Researcher: The target is a DUF4352 domain-containing protein from Clostridium, possibly just one domain of it.

Target sequence: MDNKINEKTEEDKGPLSIGETAYINDENGVKSMAITIDNVKLTDERNQFSEKEAEKVVVIEYTYENIADEENLYVFDSNFKVYDASGNVLETYPAGAEKYPQAISKGKKCTANMSFALNNESNNLELEFYDNMFNGKASEVFNISAE

Starting minibinder: QYDFWYYISILKGLMEMGLSKEEKKELLDIILKEMEEDFEEKYGAGNPSIFEIFDAFKKKVYKEILK

Predicted structure:
Amino acid sequence: MDNKINEKTEEDKGPLSIGETAYINDENGVKSMAITIDNVKLTDERNQFSEKEAEKVVVIEYTYENIADEENLYVFDSNFKVYDASGNVLETYPAGAEKYPQAISKGKKCTANMSFALNNESNNLELEFYDNMFNGKASEVFNISAE
Amino acid sequence: QYDFWYYISILKGLMEMGLSKEEKKELLDIILKEMEEDFEEKYGAGNPSIFEIFDAFKKKVYKEILK
Repeated sequence: MDNKINEKTEEDKGPLSIGETAYINDENGVKSMAITIDNVKLTDERNQFSEKEAEKVVVIEYTYENIADEENLYVFDSNFKVYDASGNVLETYPAGAEKYPQAISKGKKCTANMSFALNNESNNLELEFYDNMFNGKASEVFNISAE
Repeated sequence: QYDFWYYISILKGLMEMGLSKEEKKELLDIILKEMEEDFEEKYGAGNPSIFEIFDAFKKKVYKEILK
């Protein structure tokens, strides 16, 4: 609603929904990148060469933008931790992807897919995004649901 | 063994050791070579952008560990 209410800081990291954009700052407080979860869908596609079992396969489409990073930016499935409704972390699933992540320069955007094995009756997911995998805390959290 | 988060935990341990930058770089080279082999096994066939991503990852890791 109104982001002019100047509360801030650490406790105001309410989870984002599909279509909402997270803006991530660099160490100097300047916006360096953005990420949005565009959609989350179940698929019947299966990789018959994979040993992984999946009751359901979730395909997550996301878009990231390099706003101010002079180094090339990339976001791929390892930048995320995805949890089911019971709090269990999901494993990636090697489903065919139509859109691959790419390293992108400043001012560019990329849309990519990633897939996970979901072994829970609920389609509700919590997705943690880590722009720096060396941080012990997620850069942003999304509450999303597969359709 | 294939999870980048496992390797991240190892790299964090390296950051906490009282090693010189030269010593850290030698260990980084070894660890990153192993990560690259796992990365190629998981992503390698049919996705040419994946190698560019790992190169960018390596640059960030060297910067983070050797700062």

How does the binder sit?

Modeller: All structures and outcomes here are computed predictions, not measurements. The binder has three helices and rests mostly on target loops. Its I8, L11, K12 and M15 in helix 1, with V61 and E64 in helix 3, gather around target F134. Binder W5 lies against target K81, Y130 and M133 and hydrogen-bonds to the backbone of S78. From helix 2, binder F39 and Y43 meet target F76, while I53 in helix 3 covers target Y74, F76, P101 and Q102.

Researcher: What happens with Y43→E + F57→Y?

Modeller: This variant underperforms the starting design, our baseline, in silico. Binder Y43 originally touches target F76 and hydrogen-bonds to D77, while binder F57 meets target Y74. The variant cannot be placed reliably, so its contacts are unknown. A glutamate near acidic D77 may be unfavorable, but either mutation could be responsible.

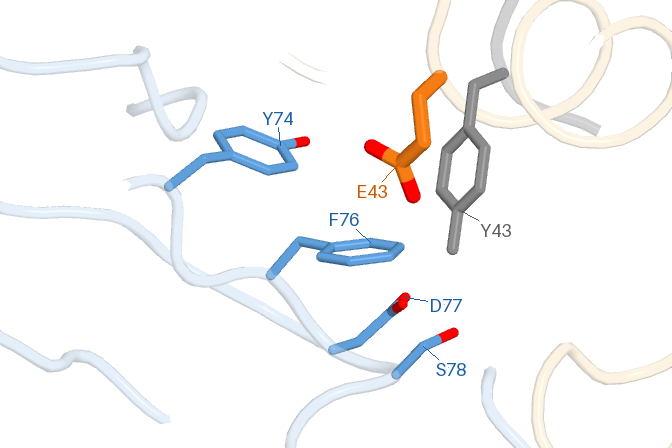
Binder Y43→E near target F76 and D77, with the old side chain gray, the new one orange and target residues blue. Throughout, dashed lines are the polar contacts of just the one model drawn; the description keeps to bonds found in a majority of the models.

Researcher: And K12→F + F39→L?

Modeller: In silico, the pair underperforms, and its position on the target is uncertain. In the baseline, binder K12 lies along target F134 and hydrogen-bonds to its backbone, which a phenylalanine side chain cannot do. Leucine at 39 removes a ring that meets target F76. The two effects cannot be separated.

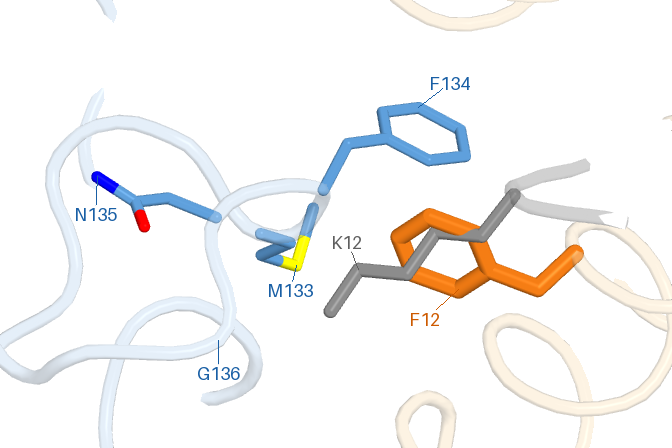
Binder K12→F beside target M133 and F134.

Researcher: How about W5→L + L11→R, both in helix 1?

Modeller: They underperform by a wide margin in silico, with no dependable binding arrangement. Leucine lacks the broad ring and hydrogen-bond donor that binder W5 offers around target S78 and K81. Arginine brings charge to where binder L11 meets the hydrophobic target F134. Both are plausible costs.

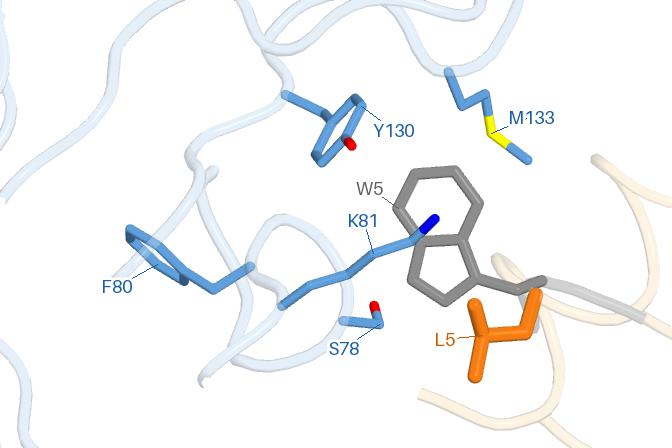
Binder W5→L among target S78, K81, Y130 and M133.

Researcher: What does Y43→F + K63→T do?

Modeller: It underperforms the baseline in silico. Binder F43 still touches target F76 but, lacking the hydroxyl, loses the hydrogen bond to D77. Binder T63 gives up the lysine's salt bridge with target E71. Hydrogen bonds from binder K42 and S49 also disappear, so the cost may be spread across several polar contacts.

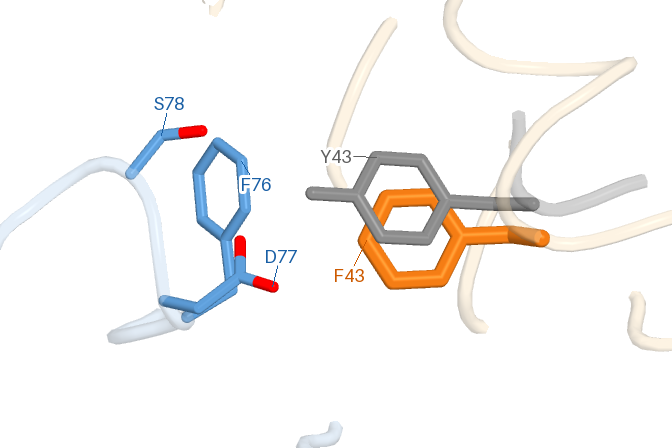
Binder Y43→F near target F76 and D77.

Researcher: And W5→R + K12→I?

Modeller: The variant underperforms in silico. Binder R5 keeps the backbone hydrogen bond to target S78, but leaves Y130 and M133 and puts a positive charge near target K81. Binder I12 still touches target F134, without the backbone hydrogen bond. Lost nonpolar contact and charge repulsion could both contribute.

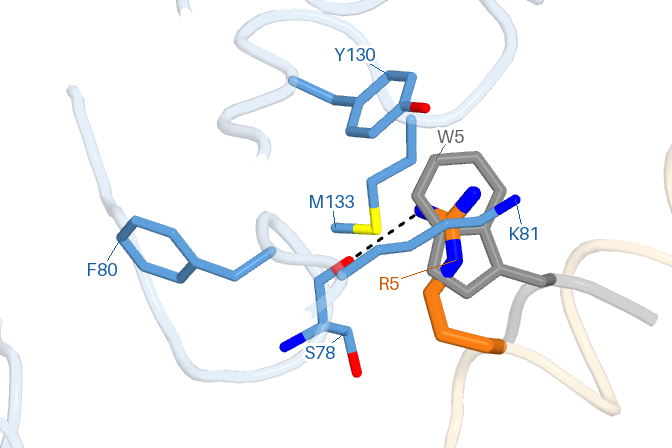
Binder W5→R near target S78, K81 and M133.

Researcher: What about E64→Q alone, in helix 3?

Modeller: It is about level with the baseline in silico. Glutamine rests against target F134 as glutamate does, which suggests the contact depends little on charge.

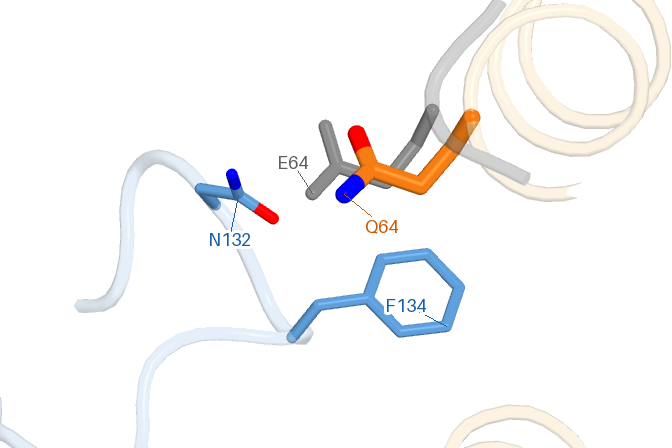
Binder E64→Q beside target N132 and F134.

Researcher: And the charge reversal E52→K, on the same helix?

Modeller: There is no appreciable change in silico. Binder E52 only grazes target A103, and the lysine finds no lasting partner. Binder S49 loses its hydrogen bond to target P101, and binder K60 leaves target Y74, without evident cost. The baseline stays.

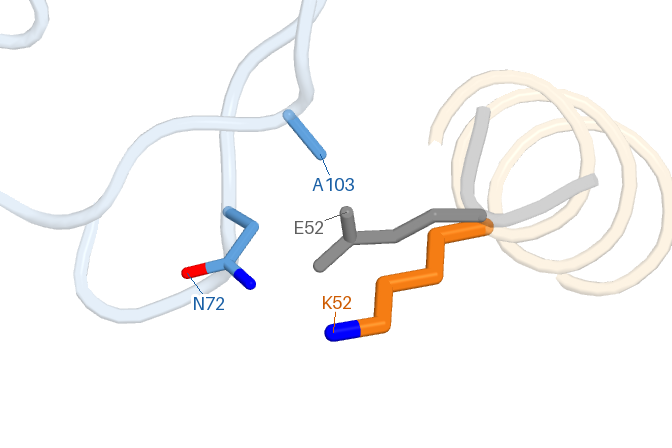
Binder E52→K near target N72 and A103.

Researcher: How does F4→Y + L11→I fare?

Modeller: It underperforms in silico, and no trustworthy placement emerges. Binder F4 normally sits among target F76, S78 and M133, where an added hydroxyl might fit poorly. Isoleucine branches closer to the backbone than leucine and might meet target F134 differently. Neither explanation is tested alone.

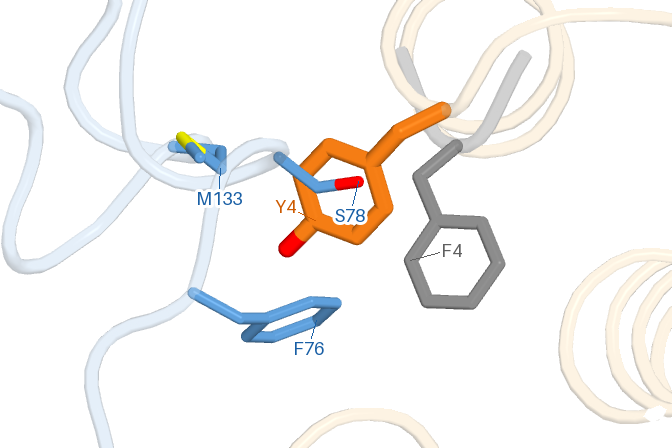
Binder F4→Y among target F76, S78 and M133.

Researcher: What comes of A56→L in helix 3?

Modeller: This mutation outperforms the starting design in silico and becomes the baseline. Both residues touch target Y74, but leucine offers the ring more nonpolar surface, a likely reason for the gain. Elsewhere, binder W5 adds a hydrogen bond to the backbone of target F80, and binder I50 reaches target Y100 and P101. Some contacts go, including binder F57 with target Y74 and binder K42 with target T92.

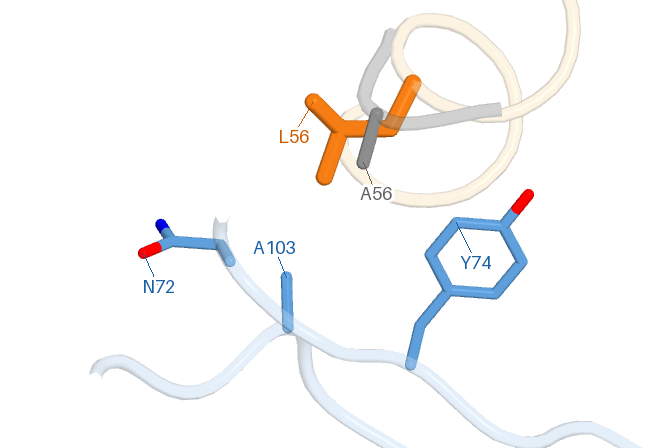
Binder A56→L near target N72, Y74 and A103.

Researcher: And W5→R by itself, on that baseline?

Modeller: It underperforms in silico. Arginine hydrogen-bonds to the backbone of target F80 and L90 and still touches K81, but loses S78, Y130 and M133. With the mutation isolated, the inference is firmer: hydrogen bonding alone does not replace tryptophan's broad ring.

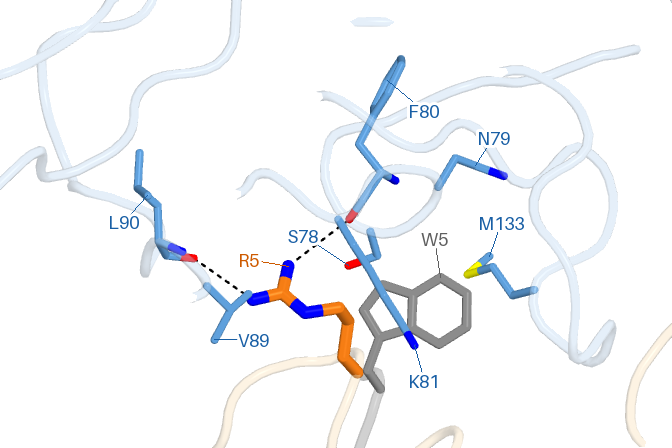
Binder W5→R near target F80, K81, L90 and M133.

Researcher: What about D3→E + E16→K?

Modeller: Together they outperform the baseline in silico, and both carry forward. Binder D3, in the loop before helix 1, has no stable target contact. Glutamate, one carbon longer, forms a salt bridge with target K52 and hydrogen-bonds to T92, including its backbone, despite lying near acidic target E91. Position 16 in helix 1 stays off the target either way, and binder K12 loses its hydrogen bond. The new contacts point to E3, though a contribution from K16 remains possible.

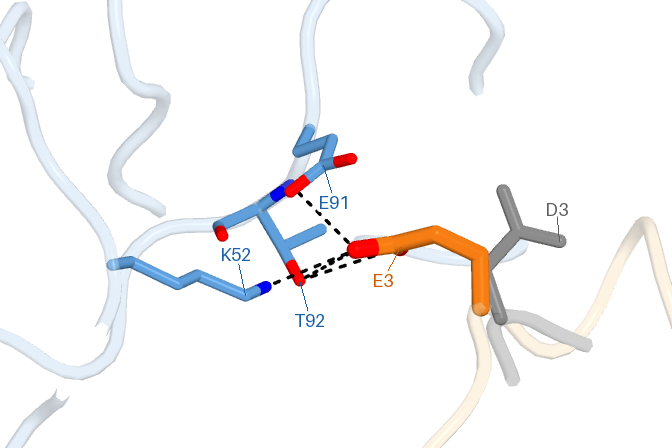
Binder D3→E near target K52, E91 and T92.

Researcher: And Y43→N + L56→W?

Modeller: That combination underperforms heavily in silico. The shorter binder N43 only brushes target D77, losing the tyrosine's hydrogen bond and its contact with target Y100. Binder W56 keeps target Y74, adds L73 and hydrogen-bonds to the backbone of N72, but binder E3 loses hold of target T92. The bulkier ring may shift the binder, or the missing tyrosine may be the main cost.

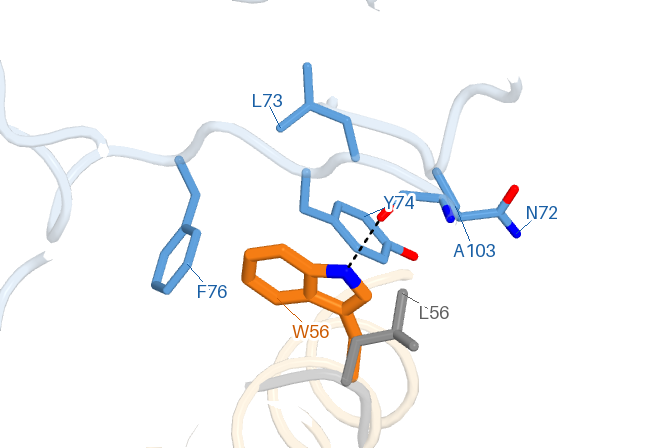
Binder L56→W near target N72, L73 and Y74.

Researcher: How does F4→M + I53→A compare?

Modeller: In silico it underperforms by a large margin. Binder M4 keeps target S78 but loses the phenylalanine's contact with F76. Binder A53 still touches target Y74 and F76, yet no longer reaches P101 or Q102. Both mutations thin the hydrophobic contact in this region, which probably explains their joint cost.

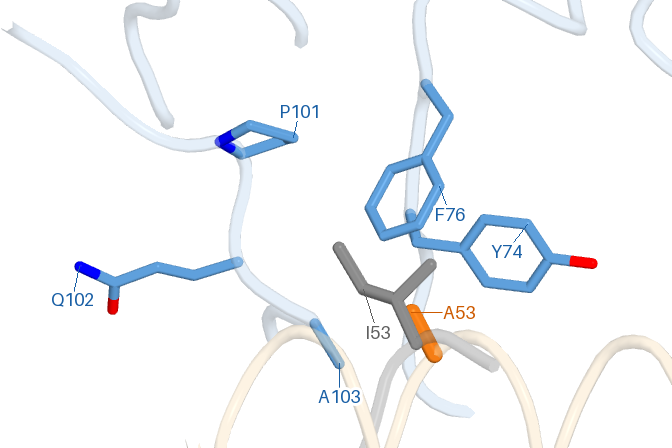
Binder I53→A among target Y74, F76, P101 and Q102.

Researcher: What does E3→Y do?

Modeller: The tyrosine variant underperforms in silico. It makes no persistent target contact, giving up the salt bridge with target K52 and the hydrogen bonds to T92. Since aspartate also fails to engage, this site seems to need both negative charge and sufficient reach.

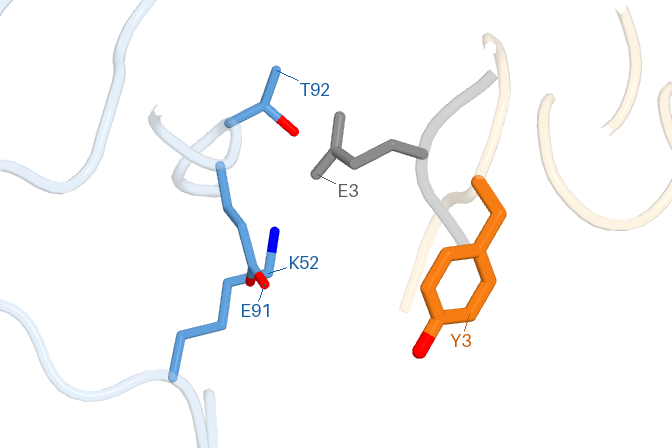
Binder E3→Y near target K52, E91 and T92.

Researcher: And L27→I + I50→M?

Modeller: This pair outperforms in silico and becomes the baseline. Position 27 in helix 2 is away from the target before and after. In helix 3, binder M50 keeps the isoleucine's contacts with target Y100 and P101 and also reaches F76, while binder N47 settles against target Y100. A longer, flexible side chain may fill that space better, although its effect is not separated from that of I27.

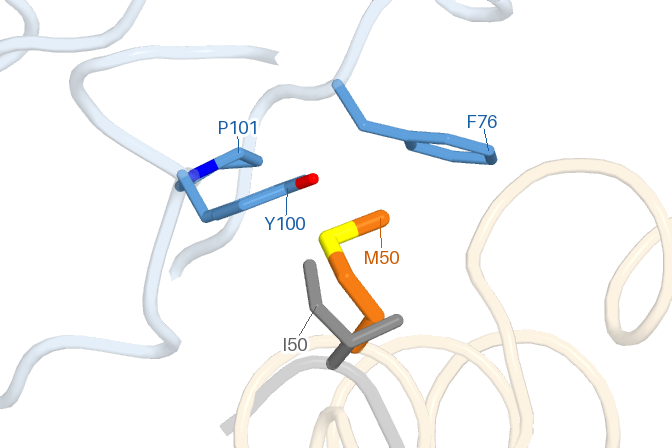
Binder I50→M among target F76, Y100 and P101.

Researcher: What about K12→I + E64→Q?

Modeller: The variant underperforms in silico. Both positions still touch target F134, but binder I8 loses that contact, binder W5 no longer rests against target F80, and binder E3 draws away from target E91. Helix 1 may sit less well with a branched residue at 12.

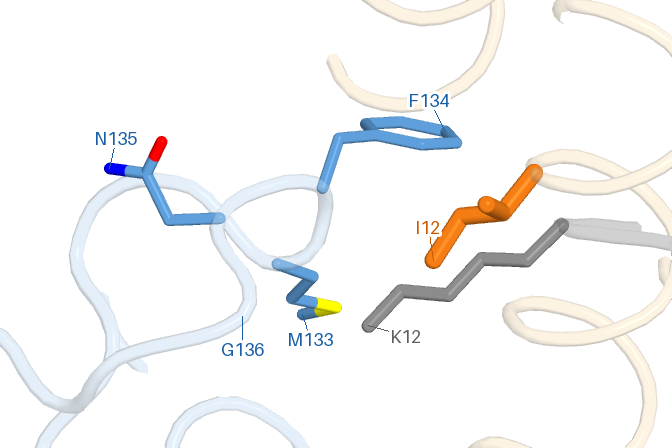
Binder K12→I beside target M133 and F134.

Researcher: And E64→Q alone on this baseline?

Modeller: It roughly matches the baseline in silico, keeping the contact with target F134, and is not retained. That points to K12→I as the likely cost in the previous pair.

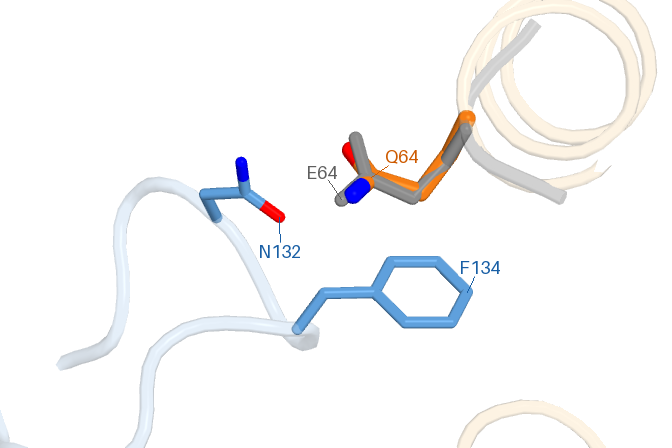
Binder E64→Q next to target N132 and F134.

Researcher: How about K21→R + E64→Q?

Modeller: The pair neither outperforms nor underperforms appreciably in silico, so the baseline stands. Position 21 in helix 2 keeps its charge and stays clear of the target, and binder Q64 still meets target F134. Binder F39 gains contact with target F76, to no evident benefit.

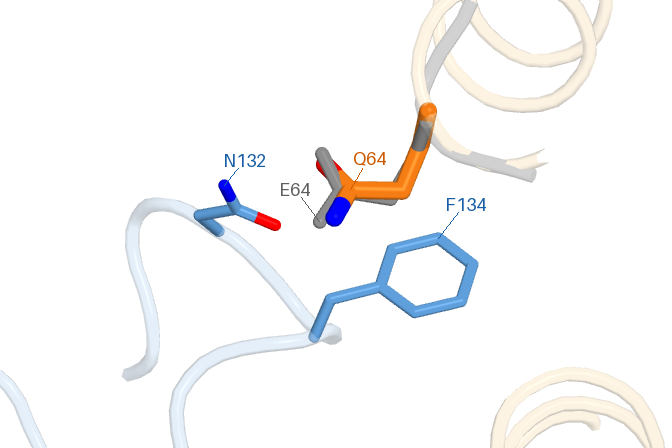
Binder E64→Q with target N132 and F134.

Researcher: Which design is best overall?

Modeller: The one carrying D3→E + E16→K + L27→I + I50→M + A56→L. It far outperforms the starting design in silico, and its interface is predicted with confidence.

Final sequence: QYEFWYYISILKGLMKMGLSKEEKKEILDIILKEMEEDFEEKYGAGNPSMFEIFDLFKKKVYKEILK

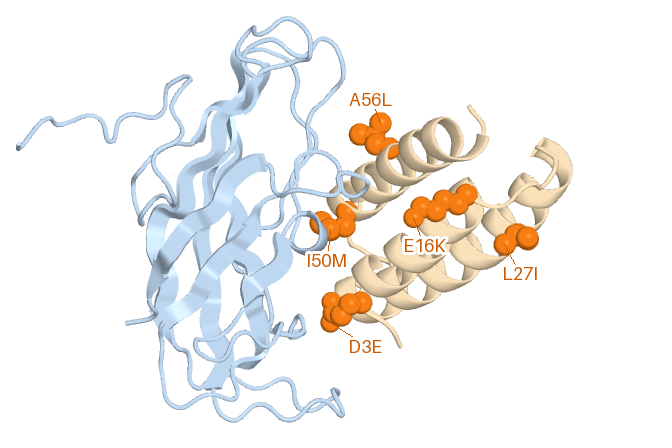
The final complex, with the target pale blue, the binder pale orange and side chains that differ from the start as orange spheres.

Researcher: So what does this target want from a binder?

Modeller: The predictions favor nonpolar cover for its aromatic residues. On one side, binder M50, I53 and L56 spread across target Y74, F76, Y100 and P101, with binder F4 also meeting F76. On the other, binder I8, L11, M15, V61 and I65 surround target F134, joined by K12 and by either glutamate or glutamine at 64. Tryptophan at binder position 5 supplies both a broad ring and backbone hydrogen bonding to target S78 and F80.

They also favor polar groups with enough reach: glutamate at binder position 3 for target K52 and T92, and tyrosine at 43 for target D77, which also forms a salt bridge with binder K42.

The clearest things to avoid in the binder are arginine at 5, tyrosine at 3 and probably isoleucine at 12. Replacing F4, L11 or Y43, shrinking I53, or enlarging L56 to tryptophan also looks unfavorable, though that evidence comes only from paired mutations.